Researcher: The target is an N-acetyltransferase domain-containing protein: MASTDEQHLAAPVPELHGDGIRLRMWDADSDADVADWLRGITDPEFQRWNTPLKPVTDLDSARESLRTKARETVEGTSVTYCVVDATSGAVLGSIGLQAIEPVLSVGRVGYWVLPEARGRRVAVRALNLASRWAHTQLRLHRLELGHALGHDASCRVAELCGYRYEGTLRGAMFASGRHDDFRDVHLHGRLATDPVPS

The starting antibody Fv, numbered sequentially along each chain, is: VH: EVQLVESGGGLVQPGGSLRLSCAASGFTDSNYEIHWVRQAPGKGLEWVASIFLLRGLTYYADSVKGRFTISADTSKNTAYLQMNSLRAEDTAVYYCARDERRKLIPSLGMAYWGQGTLVTVSS VL: DIQMTQSPSSLSASVGDRVTITCRASQSIDDFLAWYQQKPGKAPKLLIYSASYLASGVPSRFSGSRSGTDFTLTISSLQPEDFATYYCQQYYGNGYTFGQGTKVEIK

Structure prediction before any mutation:
């Protein structure tokens, strides 16, 4: 029968389904996906609370960003999902699991929601779905979520999904679109042994 | 090439103990789970226990909790099932199985199986 | 505890027939379901993972699908080597559960 040398995975990660949404891989070869990725990363509300290390400013850099995310997923260092409406297929946002450290059994979660999809509990639904998968399928004990101090919506999403507040990290992220300006971060954590949120 | 070989089966009296071994070859890391799955004569498959080797996390079916212990010696690429307080209903062929993973992503079900070792619990 | 209810328990079919086997989960398990084939005296063999993806080396006449909590294994044109017992298995939670099996016999 097939050996390990001949066995090929059909996909690097499974699609996840639940609560009216589907988490699928972003497709760097889809012009529509590249455009939605760019739209999310350049959205003013996203940029108010996040200052990326590598800016994504046009379709070419967006495509390269998605190609990098795909490679990181194959390598197992991060997973980046496209959040879509299960009925319409419309892209609603993105959720990812970064800085996966298997020996330490920890990963860091981040997400964003497109402007037209805000206020529909998309972040809560996606975070619950991804968290369950990370704990039960990736066997990660600890998941971390950090957000800029003052980002009340992100704080509420974390709490609703069982990510408990653990402290404020001084100067722990870039601010104001600049790499020489810093802001404080609320750190939240969730353990595999915590009660499952309802 | 991935191979799994079970050993340690045999005849044992009720209340007795046995230790099964699952020797794995062809692996280069500990980023996978080893499973024990049993099949009573003429019956279906029943999951017994699992261990995630990288972190030593263990999981048990309710029918064996408190009586069976799964463990591993990663230096020998070997998993063990210590079976205590054996009962007649534990009589089965015990298979060792392994999932397919790349680093942590994803689990593909139990892709590799040994040939099984027979445990008979009888007076 | 997630229960997997498999039907039918057995079926008789001829070479060339289309065969379907159903497995129902007692709760939502997303696509975290696998199908196995087992021939007498042999270890099980993985056929399908993630509800619908063929394992390496599995013939294309096998397919899997999901509708809600109902999962279906289909063999489009039964071959002599396909007479076996088939099991579904969930891997959604921390533990695992097999269905009770479906024996496919020669008519």
């Amino acid at each position: 029968m097939a050996s390990t040398d001949e066995q090929h995975l059909a996909a690097p990660v499974p699609e996840l389904h639940g609560d009216g949404i589907r988490l699928r891989m972003w497709d760097a070869d889809s012009d529509a996906d590249v455009a939605d990725w760019l739209r999310g990363i350049t959205d003013p509300e996203f940029q108010r609370w996040n200052t990326p290390l590598k800016p994504v400013t046009d379709l070419d850099s967006a495509r390269e960003s998605l190609r990098t995310k795909a490679r990181e997923t194959v390598e197992g260092t991060s997973v980046t999902y496209c959040v879509v409406d299960a009925t319409s297929g419309a892209v609603l946002g993105s959720i990812g699991l970064q800085a996966i450290e298997p020996v330490l059994s920890v990963g860091r979660v981040g997400y964003w929601v497109l402007p037209e999809a805000r206020g529909r509990r998309v972040a809560v639904r996606a975070l619950n779905l991804a968290s369950r998968w990370a704990h039960t399928q990736l066997r990660l004990h600890r998941l971390e979520l950090g957000h800029a101090l003052g980002h009340d919506a992100s704080c509420r999403v974390a709490e609703l999904c069982g990510y408990r507040y653990e402290g404020t990290l001084r100067g722990a992220m870039f601010a104001s679109g600049r790499h020489d300006d810093f802001r404080d971060v609320h750190l939240h954590g969730r353990l595999a042994t915590d009660p499952v949120p309802s | 090439e991935v191979q799994l070989v079970e050993s340690g089966g045999g005849l044992v009296q009720p209340g007795g103990s046995l230790r099964l071994s699952c020797a794995a070859s062809g692996f280069t890391d500990s980023n996978y789970e080893i499973h024990w799955v049993r099949q009573a004569p003429g019956k279906g498959l029943e999951w017994v226990a699992s261990i995630f080797l990288l972190r030593g996390l263990t999981y048990y079916a309710d029918s064996v909790k408190g009586r069976f212990t799964i463990s591993a010696d990663t230096s020998k690429n070997t998993a063990y099932l210590q079976m205590n307080s054996l009962r007649a209903e534990d009589t089965a062929v015990y298979y060792c199985a392994r999932d397919e993973r790349r680093k942590l992503i994803p689990s593909l079900g139990m892709a590799y199986w040994g040939q099984g070792t027979l445990v008979t619990v009888s007076s | 505890d997630i229960q997997m209810t498999q039907s039918p328990s057995s079926l008789s079919a001829s070479v060339g027939d289309r065969v379907t086997i159903t497995c129902r989960a007692s709760q939502s398990i997303d696509d975290f379901l696998a199908w196995y084939q087992q021939k007498p005296g042999k270890a099980p063999k993985l056929l399908i993972y993630s509800a619908s993806y063929l394992a390496s080396g599995v013939p294309s006449r096998f397919s899997g699908s999901r509708s809600g909590t109902d999962f279906t294994l289909t063999i489009s044109s039964l071959q002599p080597e396909d007479f076996a017992t088939y099991y579904c298995q969930q891997y959604y939670g921390n533990g695992y559960t097999f269905g009770q099996g479906t024996k496919v016999e020669i008519k």

Where does it sit?

Modeller: Heavy CDR-H3 lies along the target's N-terminal stretch and Glu75 and Gly76. Light CDR-L3 meets the helix carrying Arg132 to Gln137, and both chains surround target Arg139. All structures and outcomes here are computed, with no experimental confirmation.

Researcher: Classify light Tyr49 to Val as affinity-enhancing, affinity-reducing or neutral.

Modeller: Strongly affinity-enhancing, as predicted, so it becomes the incumbent. This framework tyrosine hydrogen-bonds to the target's Ala10 backbone, whereas valine only grazes Ala11. Light Tyr53 gains packing against target Pro12, suggesting that the smaller side chain lets this stretch settle closer.

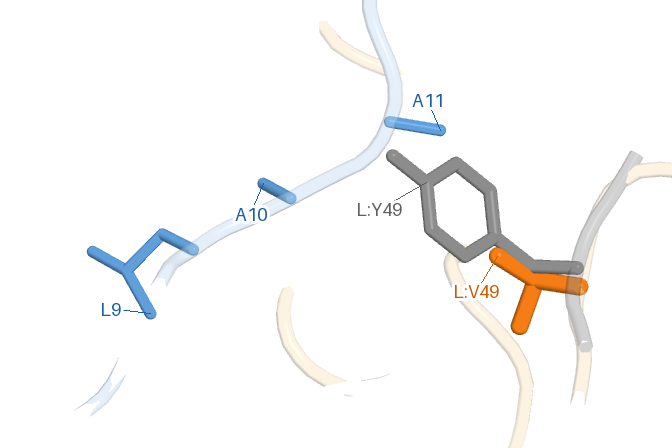
Light Tyr49 (gray) to Val (orange), with target Leu9, Ala10 and Ala11 (blue). Throughout, dashed lines are the polar contacts of just the one model drawn; the description keeps to bonds found in a majority of the models.

Researcher: Suppose someone swaps in heavy Asp29 to Phe, Leu104 to Gly and Pro106 to Val. An upgrade?

Modeller: No, a large predicted downgrade, with no reliable placement. Asp29 has no steady contact, but Pro106 rests on target Pro14, and Leu104 on target Gly76, Ser78, Val79 and Ile100. Glycine would strip away that leucine's packing, though no single substitution is isolated.

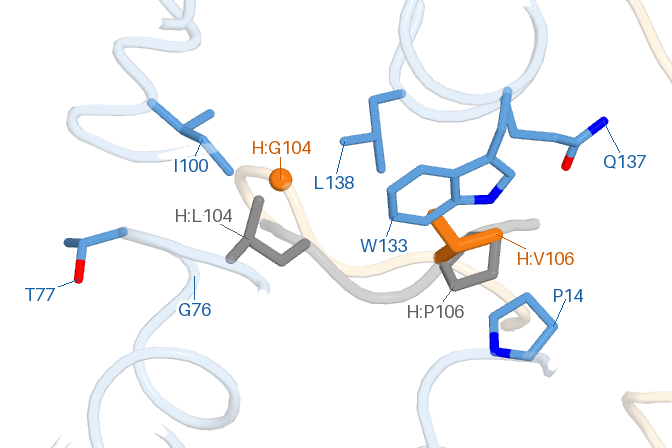
Heavy Leu104 to Gly and Pro106 to Val, with target Pro14, Gly76 and Ile100.

Researcher: With heavy Ile105 to Leu, is binding tightened or loosened?

Modeller: Much loosened, the model suggests. In CDR-H3, isoleucine skims target Ala11, while leucine reaches Val13. The pose shifts and heavy Leu104 loses target Ser78 and Val79, so the different branching may unsettle its neighbour.

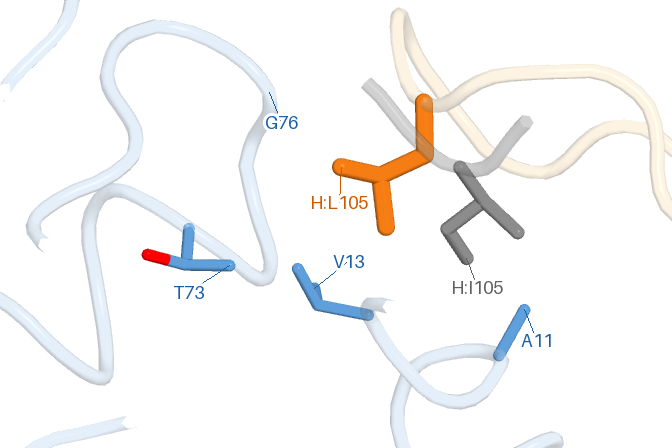
Heavy Ile105 to Leu, with target Ala11 and Val13.

Researcher: Is binding enhanced by light Tyr91 to Thr?

Modeller: No, predicted binding is greatly diminished, and the placement becomes uncertain. Tyr91 bonds to target Gln137 through its backbone, which threonine also has, so the ring may be supporting CDR-L3's shape.

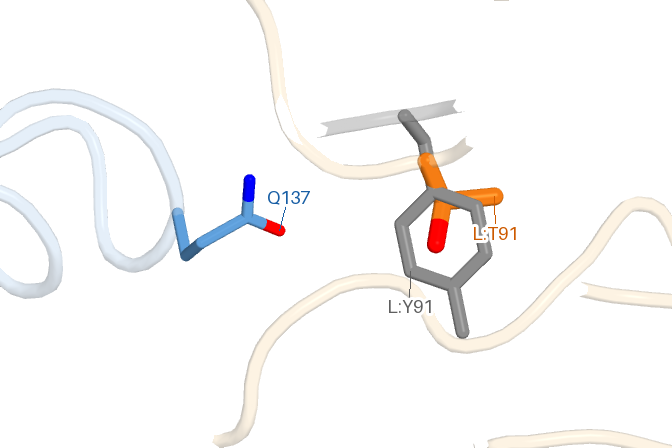
Light Tyr91 to Thr, with target Gln137.

Researcher: How would you classify heavy Ser107 to Asn with Leu108 to Arg?

Modeller: Affinity-enhancing in the prediction, and the new incumbent. In CDR-H3, the serine has no steady contact and the leucine only brushes target Ala11. Asparagine hydrogen-bonds to the target's Leu9 backbone, and arginine to Gln137 and the Thr136 backbone. Together these apparently outweigh arginine's like charge near target Arg139 and the bonds lost by heavy Arg55 and Arg101.

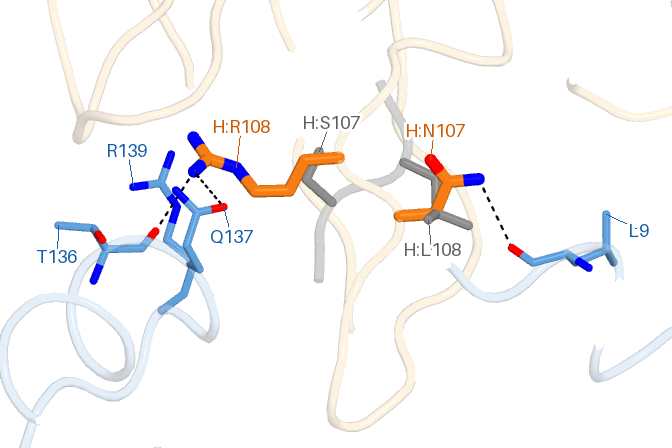
Heavy Ser107 to Asn and Leu108 to Arg, old binder overlaid on the new pose, with target Leu9, Thr136, Gln137 and Arg139.

Researcher: Would heavy Ile105 to Leu, heavy Met110 to Leu and light Asp31 to Ser be an upgrade?

Modeller: No, a computed downgrade. Ile105 now nestles against target Val13, Pro14 and Trp133, and leucine trades that hydrophobic patch for Thr73. The other positions make no steady contact before or after.

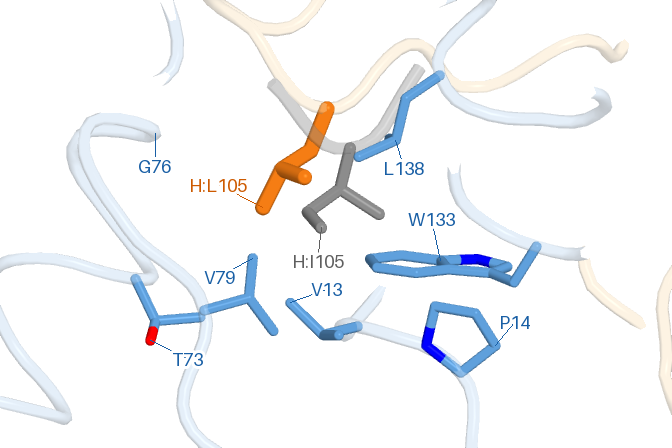
Heavy Ile105 to Leu, with target Val13, Pro14, Thr73 and Trp133.

Researcher: Does light Gly95 to Val tighten or loosen binding?

Modeller: It is predicted to loosen it. Neither residue holds the target, so contacts offer no explanation. Perhaps CDR-L3 needs glycine's backbone freedom.

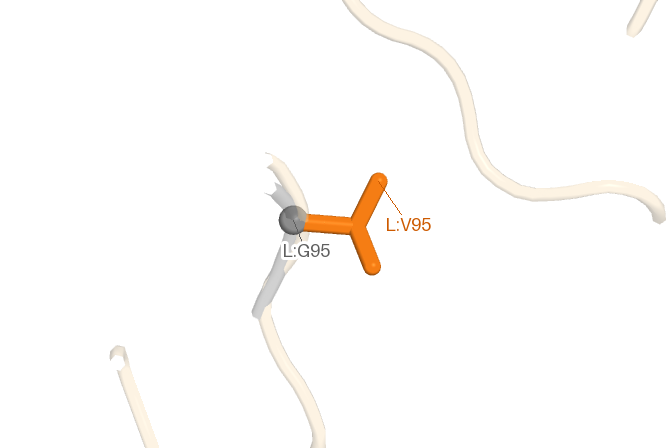
Light Gly95 to Val, with no target residue close enough to draw.

Researcher: Do heavy Leu54 to Pro, heavy Tyr59 to Ser and light Asp30 to Val enhance binding?

Modeller: No, it is sharply diminished in the model, with no dependable pose. In CDR-H2, Leu54 covers target Pro102 and Val103, and Tyr59 lies against Arg139. In CDR-L1, Asp30 hydrogen-bonds to target His17. Any of these substitutions could be responsible.

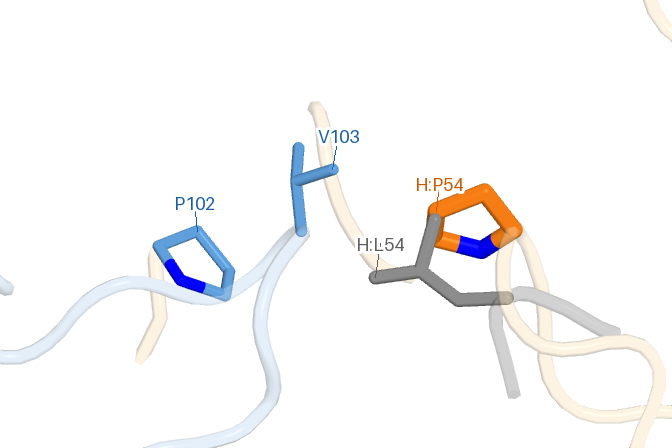
Heavy Leu54 to Pro, with target Pro102 and Val103.

Researcher: Classify heavy Glu33 to Asp with Ile105 to Leu.

Modeller: Affinity-reducing, by prediction. The shorter acid keeps CDR-H1's salt bridge to target Arg139. Leucine retains target Val13 but loses Pro14 and Trp133, a plausible cost.

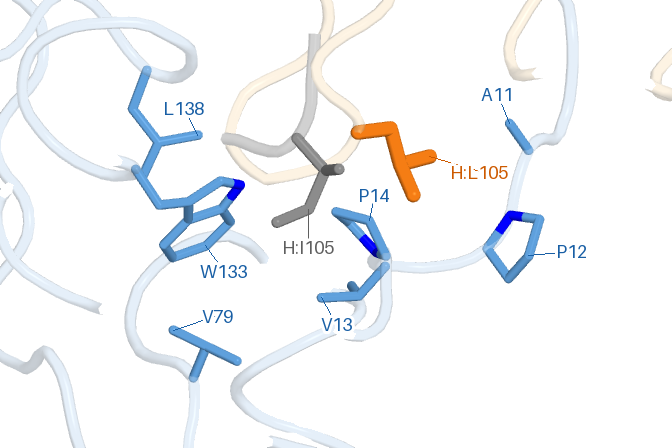
Heavy Ile105 to Leu, with target Val13, Pro14 and Trp133.

Researcher: Suppose we take heavy Ile105 to Leu, light Tyr53 to Glu and light Tyr96 to Gly. An upgrade?

Modeller: No, an expected downgrade, with a shifted pose. Leucine again keeps only target Val13. Glutamate gives up CDR-L2's ring packing on target Pro12 and just grazes Ala10, while glycine removes CDR-L3's Tyr96 hydrogen bond to Arg139. The blame cannot be divided.

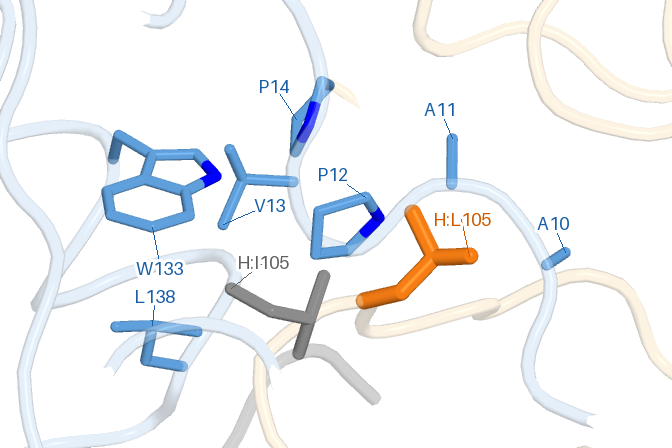
Heavy Ile105 to Leu, with target Ala10, Pro12 and Val13.

Researcher: With heavy Asn107 to Thr, heavy Arg108 to Leu and light Leu33 to Val, is binding tighter or looser?

Modeller: Far looser, as modelled. The hydrogen bonds from Asn107 and Arg108 to target Leu9, Thr136 and Gln137 disappear. Heavy Arg55 and Arg101 regain their earlier bonds, apparently without compensating. Light position 33 stays off the target.

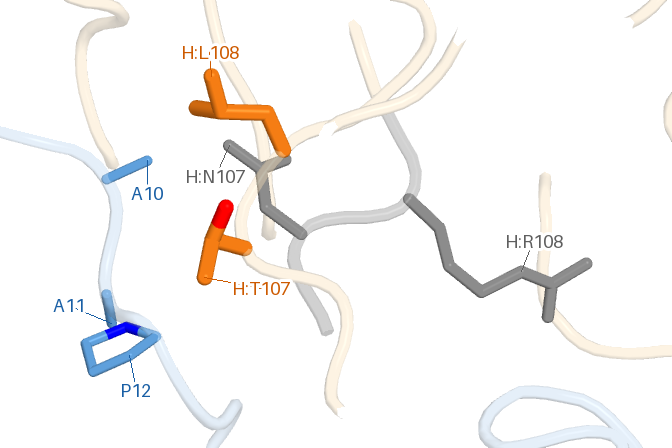
Heavy Asn107 to Thr and Arg108 to Leu, old binder overlaid on the new pose, with target Ala10, Ala11 and Pro12.

Researcher: Is binding enhanced by heavy Ile105 to Leu with light Asp31 to Ser?

Modeller: No, essentially unaltered in the prediction, so the incumbent stays. Leucine keeps target Val13 and Trp133 this time, and position 31 remains out of contact. The earlier, poorer variant also carried heavy Met110 to Leu, which suggests an indirect cost from that substitution.

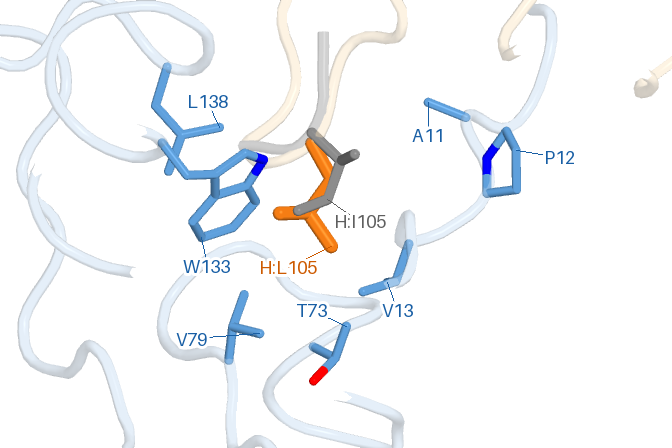
Heavy Ile105 to Leu, with target Val13 and Trp133.

Researcher: Classify heavy Asp99 to Glu, Arg102 to Tyr and Pro106 to Val.

Modeller: Predicted affinity-enhancing, and all are carried forward. Tyrosine removes a positive charge near target Arg139 and packs against Leu9. Valine touches target Gln137 and Leu138 more lightly than proline, and position 99 has no steady contact. Heavy Arg101 and Leu104 gain target Leu138, while Ile105 leaves Val13 and Trp133. Less repulsion may help, but the credit belongs to the set.

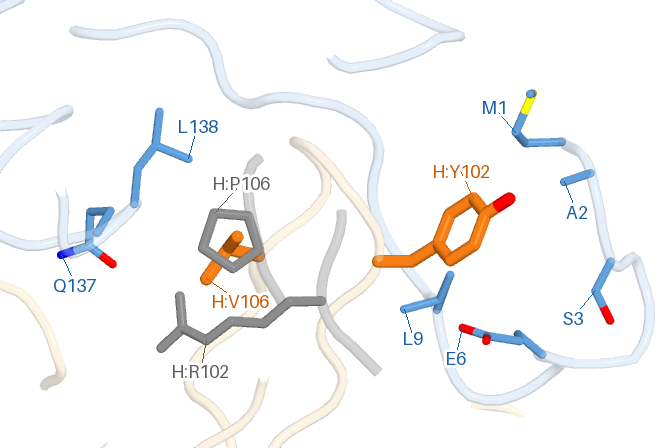
Heavy Arg102 to Tyr and Pro106 to Val, old binder overlaid on the new pose, with target Leu9, Gln137 and Leu138.

Researcher: Would heavy Glu33 to Tyr, heavy Phe52 to Asn and light Tyr53 to Ile be an upgrade?

Modeller: No, a steep downgrade in the model, and the pose moves. Target Arg139 gets a neutral tyrosine in place of its salt bridge, and loses the rings of heavy Phe52 and Tyr59. Isoleucine also drops light Tyr53's packing on target Ala11 and Pro12.

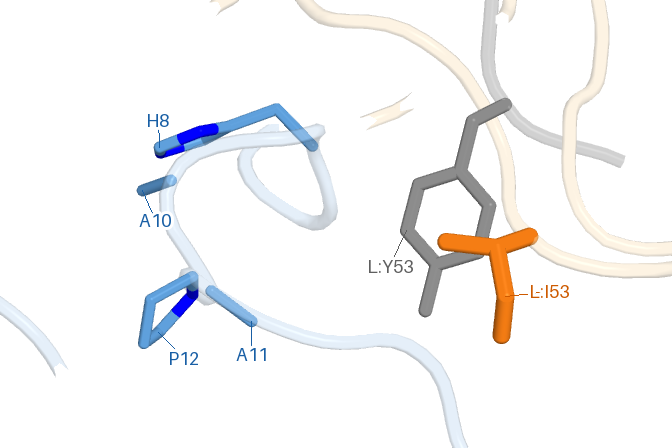
Light Tyr53 to Ile, with target Ala11 and Pro12.

Researcher: Do heavy Lys103 to Trp, light Tyr53 to Lys and light Ala55 to Ser tighten or loosen binding?

Modeller: They are expected to loosen it greatly. Lys103 lies along target Glu75 and Gly76, where its charge plausibly suits the acid, while tryptophan merely skims Gly76. Light positions 53 and 55 both lose touch with the target's N-terminal stretch.

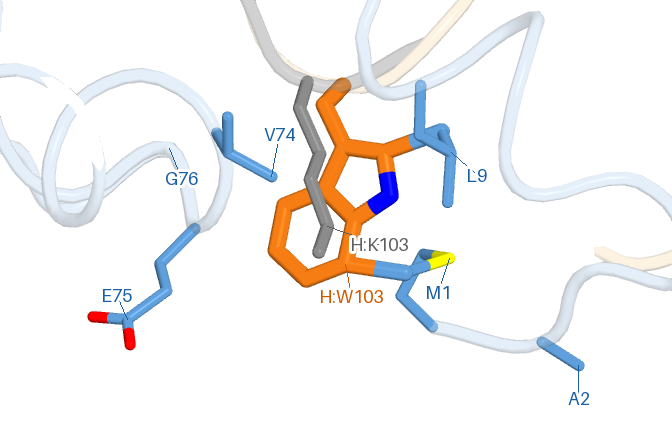
Heavy Lys103 to Trp, with target Glu75 and Gly76.

Researcher: On this incumbent, is binding enhanced by heavy Glu33 to Asp with Ile105 to Leu?

Modeller: No, greatly diminished, by prediction. The salt bridge survives, but position 105 moves from target Leu9 to Val13. Heavy Arg108 loses target Gln137, and heavy Arg55 its bond to the target's Leu104 backbone. Conservative substitutions can seemingly disturb contacts well beyond their own.

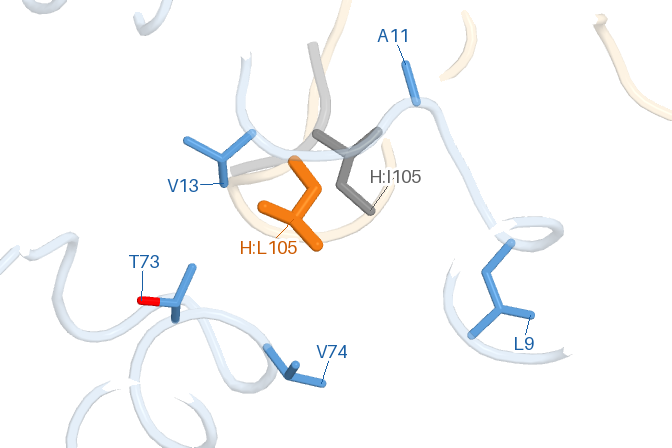
Heavy Ile105 to Leu, with target Leu9 and Val13.

Researcher: Which design comes out best?

Modeller: The one combining light Val49 with heavy Glu99, Tyr102, Val106, Asn107 and Arg108. It is predicted to bind far better than the start, with a confidently modelled interface: VH: EVQLVESGGGLVQPGGSLRLSCAASGFTDSNYEIHWVRQAPGKGLEWVASIFLLRGLTYYADSVKGRFTISADTSKNTAYLQMNSLRAEDTAVYYCAREERYKLIVNRGMAYWGQGTLVTVSS VL: DIQMTQSPSSLSASVGDRVTITCRASQSIDDFLAWYQQKPGKAPKLLIVSASYLASGVPSRFSGSRSGTDFTLTISSLQPEDFATYYCQQYYGNGYTFGQGTKVEIK

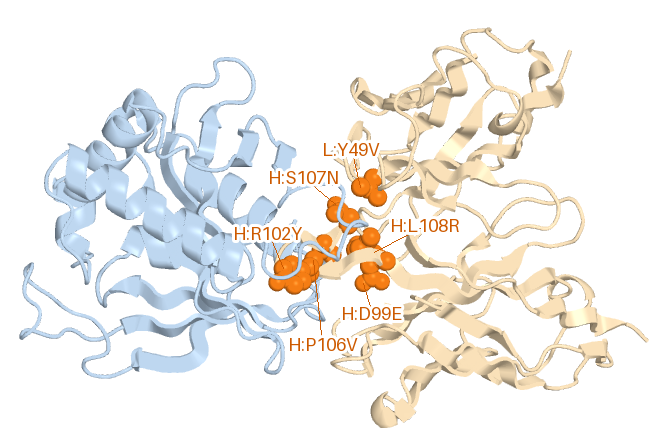
The final complex, target pale blue and binder pale orange, with substituted side chains as orange spheres.

Researcher: What does this target want from a binder?

Modeller: The predictions favor an acid and aromatic rings around target Arg139, from heavy Glu33, Phe52 and Tyr59. Around target Gln137 they favor hydrogen bonding from heavy Arg101 and Arg108 and the backbones of light Tyr91 and Tyr92. The N-terminal stretch suits nonpolar packing from heavy Tyr102, heavy Ile105 and light Tyr53, with a smaller residue at light 49. Heavy Lys103 and Leu104 cover the region around target Gly76, and light Asp30 bonds to His17.

They disfavor threonine at light 91, valine at light 95 and, in most settings, leucine at heavy 105. Stripping the other anchoring side chains also looks costly, though that evidence comes from combined substitutions.